Designing a nanobody against a Lokiarchaeota DUF4332 protein

A glycine, with no side chain to cover it, lies among leucines and alanines on a helical face of the target, a DUF4332 domain-containing protein from a Candidatus Lokiarchaeota archaeon.

Target sequence, possibly one domain of the protein: MEIIKYLGDLLAEKLDIKPAAARGLLKLGIMDRFGPFKVLNQLNFNDYKEVIQHEVKNRLELLEISNIEAIIEWLINSLVENQSIITLGEV

Starting nanobody: QVQLQESGGGLVQAGGSLRLSCTASGRTFLINAMGWFRQAPGKDREFVAAIFLSDGRSDNAGSVKGRFTISRDNAKNTVYLQMNSLKPEDTAVYYCAAALFATDLSEDEFLYWGQGTQVTVSS

Backbone model:
């Protein structure tokens, strides 16, 4: 759960939207991949990486957001930097 | 960003009807849900109704269920609140609200707000 807050705050800055809205975009990406009932604390690092690289990217493309590749790279770098938070949530 | 403009408020006798409209402008492609909230003098703001724009799923507060209906017109970036069987206790300022990337219709998803339109129901 904490990882969504970290990634959401960064995404909010890049998109110039409120952080709660950016967390919503990430959650919608997770729902796109795993359905509406997936428990977020069951997601591992690869799950988040795949969601960012595919489902979040797809949503940004549909919204015609510029600099998508840079935003995705920045999110992945932040995910890697904070991956210990995900491991703790899995326990 | 996103701007919201309400219209359709006014004075109406109890038992009457009004239809409120809310039109979104700006980065409207980001909006996935819209709703209505109201605030009477001296009271906290309360949820009235909301709708997902893509599929039309909606929710109404229990106090207005059966009397108020929310609907959408995506081509016009507009949502409507049809208010029937109005009561004096429905008197309030009605606010349109929008959510970007909402996962549900809970109140905390609505982060963008209009200026409000007054509805007054006389006895």
């Amino acid at each position: 759960m904490e990882i969504i807050k970290y990634l959401g705050d960064l995404l909010a800055e890049k998109l110039d939207i409120k952080p709660a809205a950016a967390r919503g975009l990430l959650k919608l990406g997770i729902m796109d991949r795993f359905g509406p009932f997936k428990v977020l604390n069951q997601l591992n690092f690869n799950d988040y990486k795949e969601v960012i690289q595919h489902e979040v990217k797809n949503r940004l493309e549909l919204l015609e957001i510029s600099n998508i590749e840079a935003i995705i790279e920045w999110l992945i770098n932040s995910l890697v930097e904070n991956q210990s938070i995900i491991t703790l949530g899995e326990v | 960003q996103v701007q919201l403009q309400e219209s359709g408020g006014g004075l109406v006798q109890a038992g009457g009807s009004l239809r409120l409209s809310c039109t979104a402008s700006g980065r409207t492609f980001l909006i996935n849900a819209m709703g209505w909230f109201r605030q009477a003098p001296g009271k906290d703001r309360e949820f009235v109704a909301a709708i997902f724009l893509s599929d039309g799923r909606s929710d109404n507060a229990g106090s207005v269920k059966g009397r108020f209906t929310i609907s959408r017109d995506n081509a016009k970036n507009t949502v409507y609140l049809q208010m029937n069987s109005l009561k004096p206790e429905d008197t309030a300022v009605y606010y349109c609200a929008a959510a970007l990337f909402a996962t549900d219709l809970s109140e905390d998803e609505f982060l963008y707000w209009g200026q409000g339109t007054q509805v007054t129901v006389s006895s």

Numbering runs sequentially along each chain, not by an antibody scheme, and residues belong to the nanobody unless marked as the target's. At the start, F101 in the CDR3 loop covers that glycine, target G24, while L100, T103, L111 and Y112 make contacts nearby. All structures and binding outcomes here are computational estimates, and none has been measured.

Problem 1. F29 in CDR1 grazes target L63, and F52 in CDR2 has no lasting contact. What do F29->Y and F52->W do? Solution. They are expected to help, giving the best design so far. Y29 only grazes target E64 and W52 stays free, so the gain may come from a shift in pose: R27 now hydrogen-bonds to the backbone of target L63 and forms a salt bridge with target E64.

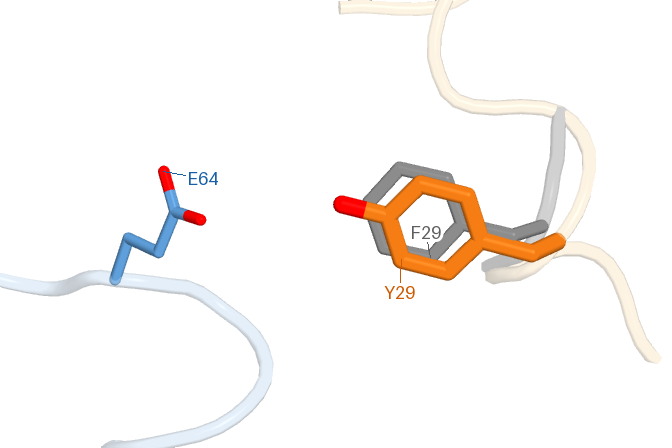
F29->Y near target E64, superimposed, with the old side chain gray, the new one orange and target residues blue. Here and below, any dashes link polar atoms that lie close in one sampled model; some don't hold up in repeat predictions, and the text doesn't count them.

Problem 2. T103 rests on target G24, K27 and L28, and L111 on target I17 and A21. How do T103->E and L111->W fare? Solution. The pair is expected to hurt greatly and is dropped. No reliable pose emerges. A charge beside target L28 or a bulky ring at 111 could be responsible.

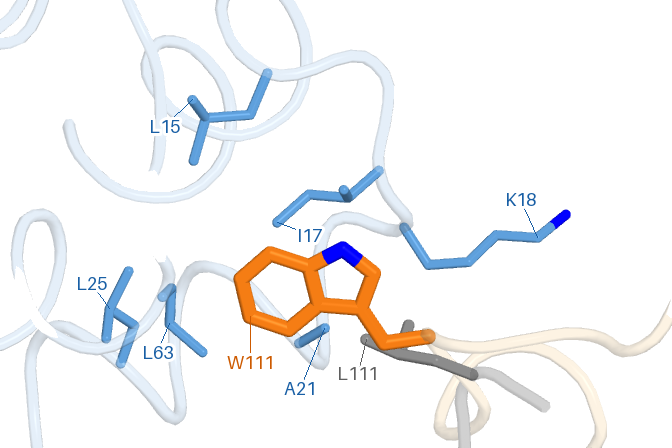
L111->W with target I17, K18 and A21.

Problem 3. N32 brushes target L28, while T103 and L111 sit as before. What follows from N32->Y, T103->V and L111->P? Solution. This variant is expected to hurt badly and is set aside. Its placement is uncertain, though proline's restricted backbone may distort CDR3.

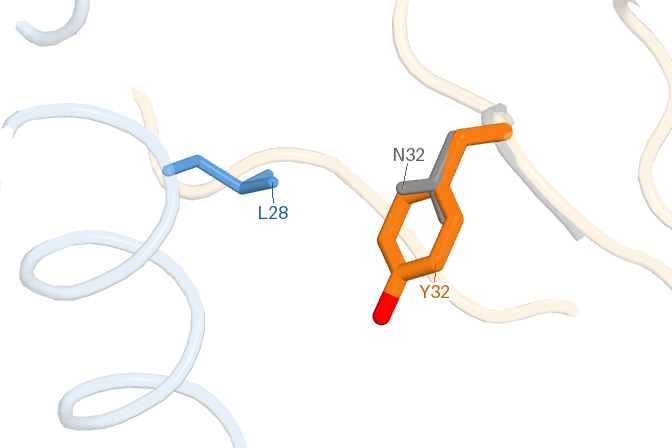
N32->Y, superimposed beside target L28.

Problem 4. L53 and S106 have no consistent contact, and E109 lies against target A20. What comes of L53->I, S106->D and E109->M? Solution. These replacements are expected to hurt and are not kept. M109 still meets target A20 and the other two remain free, so the contacts do not explain the loss.

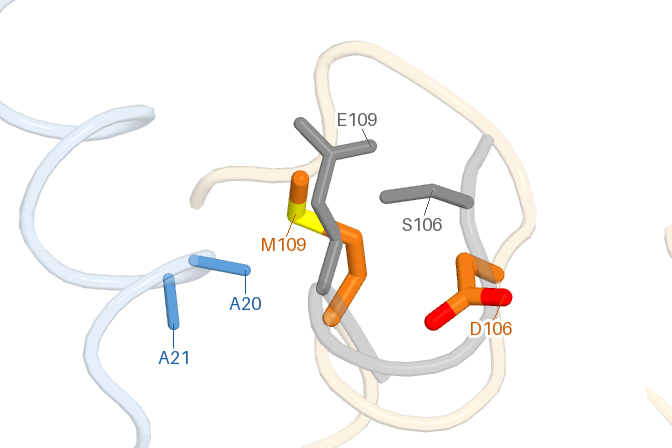
E109->M and S106->D near target A20 and A21.

Problem 5. Y29 grazes target E64, F101 covers target A21, G24, L25, L28 and L63, and L111 meets target I17 and A21. What about Y29->F, F101->Y and L111->F? Solution. They are expected to hurt severely, so the best design so far stands. No dependable pose is found. Tyrosine's hydroxyl may suit the nonpolar patch poorly, or a ring may again crowd position 111.

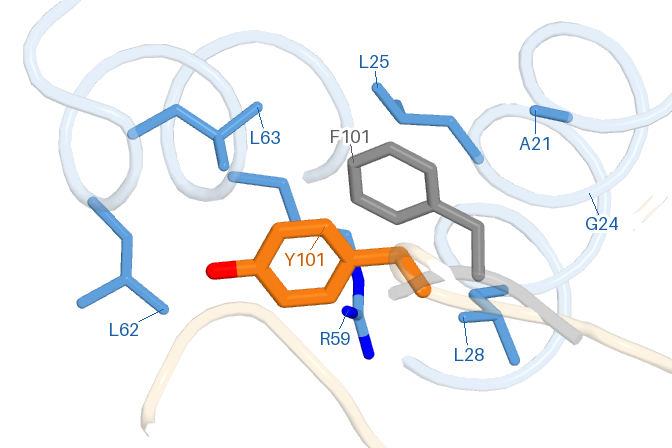
F101->Y, superimposed among target G24, L25, L28 and L63.

Problem 6. Y29 grazes target E64, T103 rests on target G24, K27 and L28, and D108 forms a salt bridge with target K18. How do Y29->F, T103->I and D108->E compare? Solution. Together they are expected to help, and all are carried forward. I103 keeps threonine's partners, E108 lies against target K18 without the salt bridge, and F29 has no lasting contact. Isoleucine plausibly matches target L28 and the hydrocarbon stem of target K27 better, though its effect is not isolated.

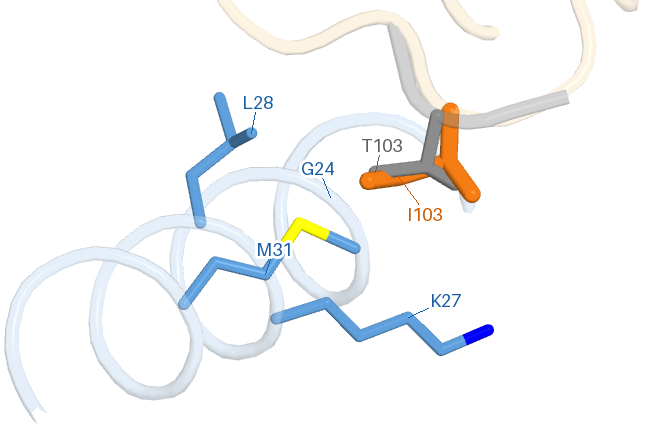
T103->I with target G24, K27, L28 and M31.

Problem 7. R27 hydrogen-bonds to the backbone of target L62 and pairs with target E64. F101 covers target G24, L25, L28 and L63, and S106 brushes target A20. What do R27->L, F101->W and S106->D bring? Solution. This set is expected to help and becomes the best design so far. W101 adds target I17 and L60 to phenylalanine's contacts, L30 gains target L62, and L100 gains target L63. L27 only skims the surface, and D106 is free. The larger ring may fill the space over the glycine more fully, offsetting the lost polar bonds, but the credit belongs to the set.

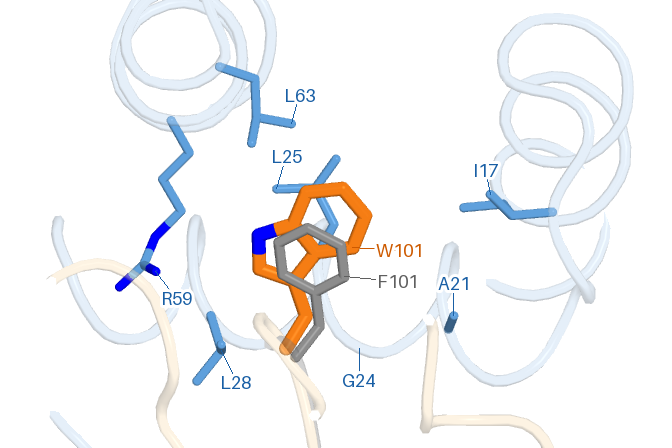
F101->W among target I17, G24, L25, L28 and L63.

Problem 8. L30 touches target L62 and L63, L100 touches target L63, and I103 rests on target G24, K27 and L28. What happens with L30->I, L100->F and I103->L? Solution. They are expected to hurt greatly and are discarded. The pose shifts: L103 moves to target R23 and K27, F100 reaches target L25, and W101 trades target I17, L25 and L60 for target K27 and M31. The new ring may displace the tryptophan.

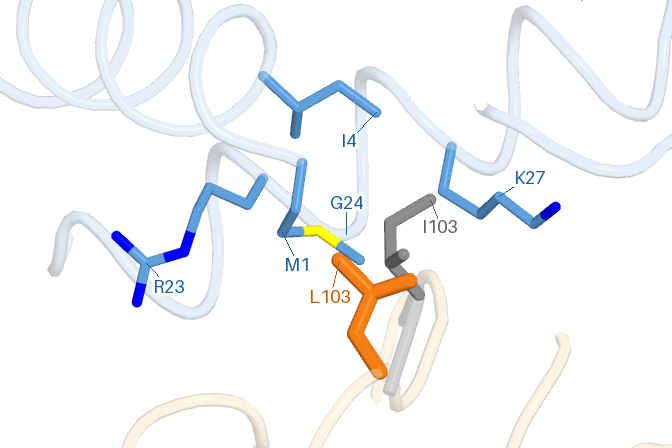
I103->L, superimposed near target R23, G24 and K27.

Problem 9. W101 spans target I17, G24, L25, L28, L60 and L63, with I103 alongside on target G24, K27 and L28. How do W101->Y and I103->L fare? Solution. The pair is expected to hurt badly, and neither stays. The complex is too uncertain to read, but a smaller ring tipped with a hydroxyl may fit this oily patch less well.

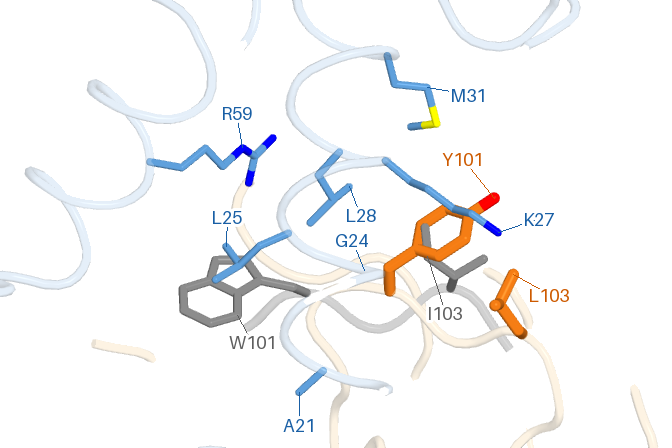
W101->Y and I103->L with target G24, L25, K27 and L28.

Problem 10. L27 skims target L62 and L63, and W101 occupies the patch around target G24. What is the effect of L27->Y and W101->L? Solution. The variant is expected to hurt severely and is dropped. No trustworthy pose results. Since leucine is nonpolar too, position 101 may need size and flatness as well.

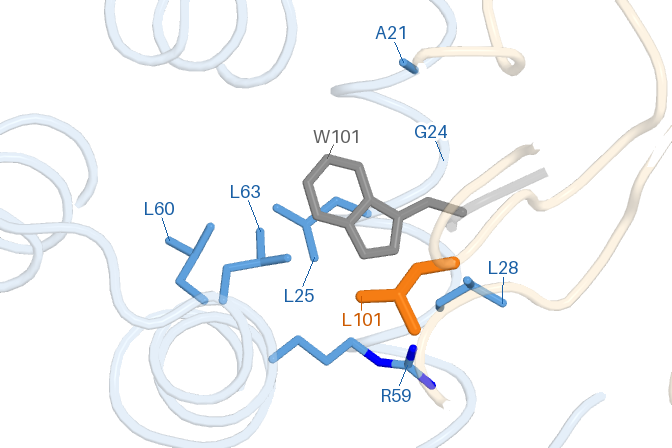
W101->L, superimposed among target G24, L25, L60 and L63.

Problem 11. L30 lies against target L62 and L63, N32 brushes target L28, and Y112 has no lasting contact. What about L30->V, N32->S and Y112->M? Solution. Even with W101 intact, they are expected to hurt greatly and are not adopted. Placement is unreliable. Valine may fall short of the target's leucines, or the other replacements may unsettle the loops.

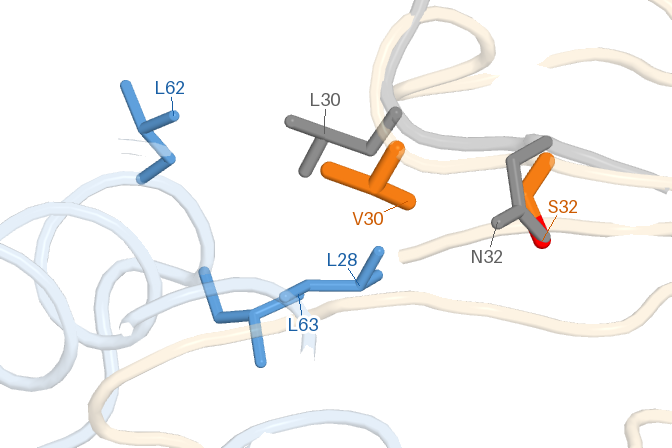
L30->V and N32->S, superimposed near target L28, L62 and L63.

Problem 12. L100 meets target L63, I103 meets target G24, K27 and L28, and E108 meets target K18. What follows from L100->V, I103->M and E108->R? Solution. The combination is expected to hurt badly and is left behind. No clear pose is available, but arginine could repel target K18, and the other two could loosen the packing around W101.

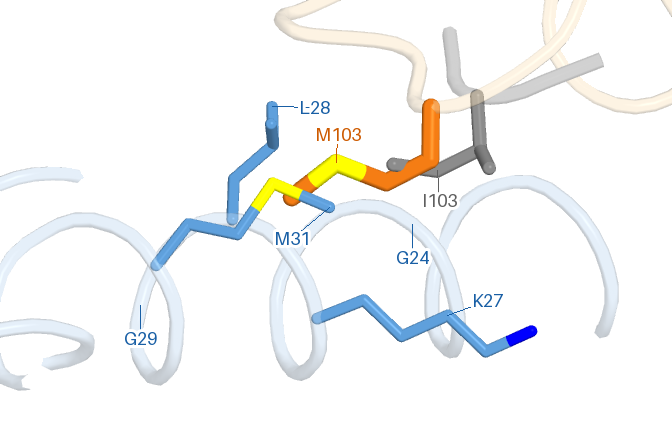
I103->M, superimposed beside target G24, K27 and L28.

Problem 13. L30, L100 and W101 all converge on target L63. What do L30->V, L100->V and W101->M do? Solution. They are expected to hurt heavily, leaving the best design so far unchanged. The nanobody cannot be placed with confidence. All three side chains shrink, which probably leaves gaps in the hydrophobic cluster.

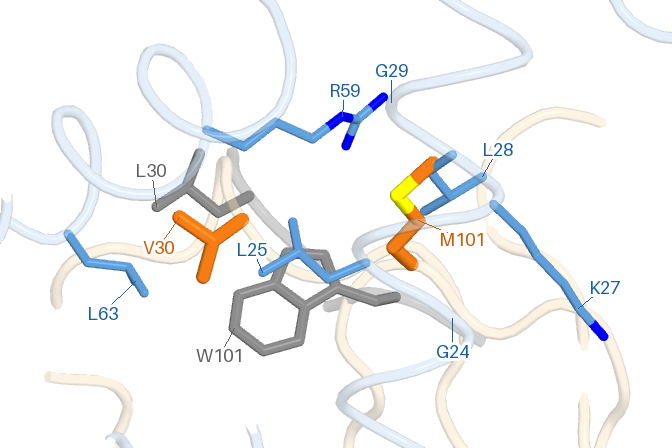
W101->M and L30->V, superimposed near target G24, L28 and L63.

Problem 14. W101 covers the patch around target G24, and E108 leans on target K18. How do W101->M and E108->S compare? Solution. This pair is expected to hurt greatly and is dropped. New contacts cannot be assigned. Flexible methionine may be a poor substitute for a rigid ring, and serine may be too short to reach the lysine.

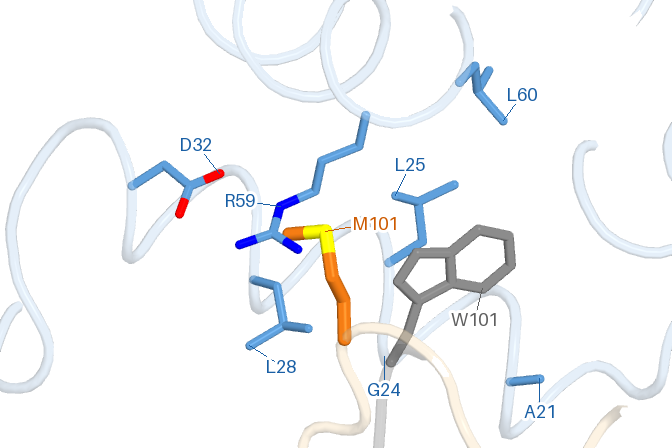
W101->M, superimposed among target G24, L25, L28 and L60.

Problem 15. L30 touches target L62 and L63, while W101 and I103 share target G24 and L28. What comes of L30->V, W101->M and I103->L? Solution. The three are expected to hurt severely, and none is kept. The pose is unresolved. Every replacement is hydrophobic, which suggests that shape matters here too.

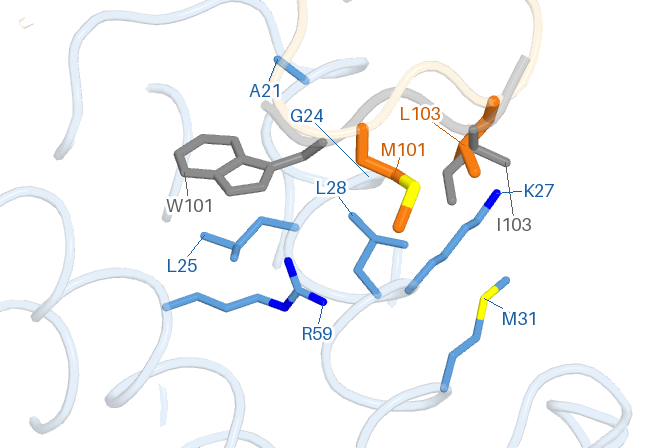
W101->M and I103->L, superimposed near target G24, K27 and L28.

Problem 16. L30 and L100 lie against target L63, and W101 reaches from there to target I17. What happens with L30->R, L100->W and W101->D? Solution. This variant is expected to hurt badly and is discarded. No credible pose appears. Burying charges against leucines is probably costly, and extra bulk at 100 may add crowding.

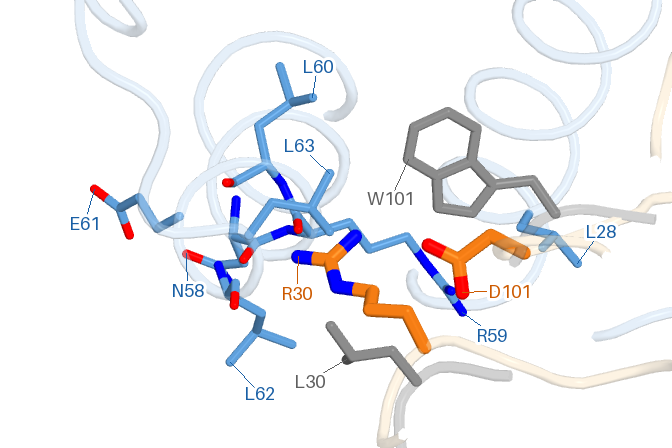
W101->D and L30->R, superimposed near target L28, L60, L62 and L63.

Problem 17. L27 skims target L62 and L63, W101 spans the patch out to target L60, and E109 meets target A20. How do L27->R, W101->F and E109->A fare? Solution. They are expected to hurt greatly and are not carried forward. In a shifted pose, R27 hydrogen-bonds to the backbone of target L15 and D16, F101 misses target L60, and A109 is free. L30 and L100 both leave target L63. This suggests that L27 and W101 together favor the earlier arrangement, although losing E109 may contribute.

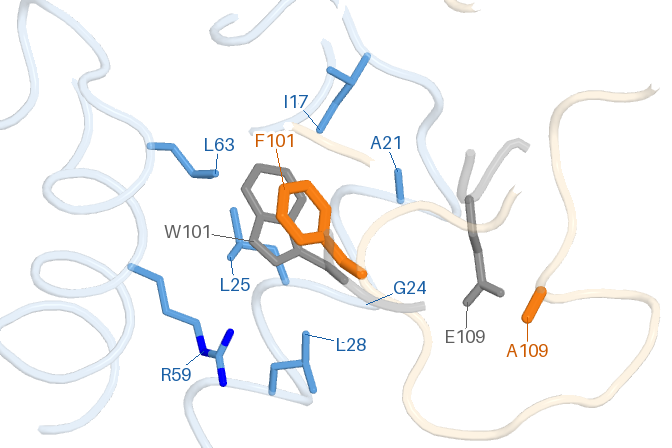
W101->F and E109->A with target I17, A21, G24 and L63.

The best design overall is variant 7, predicted to bind far better than the start and modelled with a confident interface. It carries R27->L, F52->W, F101->W, T103->I, S106->D and D108->E.

Final sequence: QVQLQESGGGLVQAGGSLRLSCTASGLTFLINAMGWFRQAPGKDREFVAAIWLSDGRSDNAGSVKGRFTISRDNAKNTVYLQMNSLKPEDTAVYYCAAALWAIDLDEEEFLYWGQGTQVTVSS

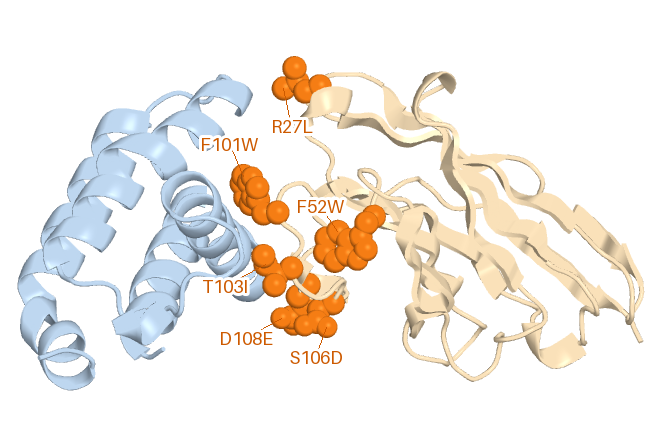
The whole final complex, with the target pale blue, the nanobody pale orange and side chains that differ from the start as orange spheres.

The predictions favor a large, flat, mostly nonpolar side chain over target G24, supplied by W101, with a beta-branched hydrophobic neighbor, I103, against target K27 and L28. They favor leucines at 30 and 100 to cover target L62 and L63, and at 111 to cover target I17 and A21. Glutamates at 108 and 109 complete the edge, against target K18 and A20. Positions 27, 52 and 106 make little or no direct contact.

Every variant combines replacements, so preferences at single positions remain inferences. With that caution, the predictions argue against smaller or charged residues at 101 and 30, rings at 100 or 111, and a positive charge at 108. Even mild replacements, such as valine at 30 or 100 and leucine at 103, appear only in variants expected to bind much less well.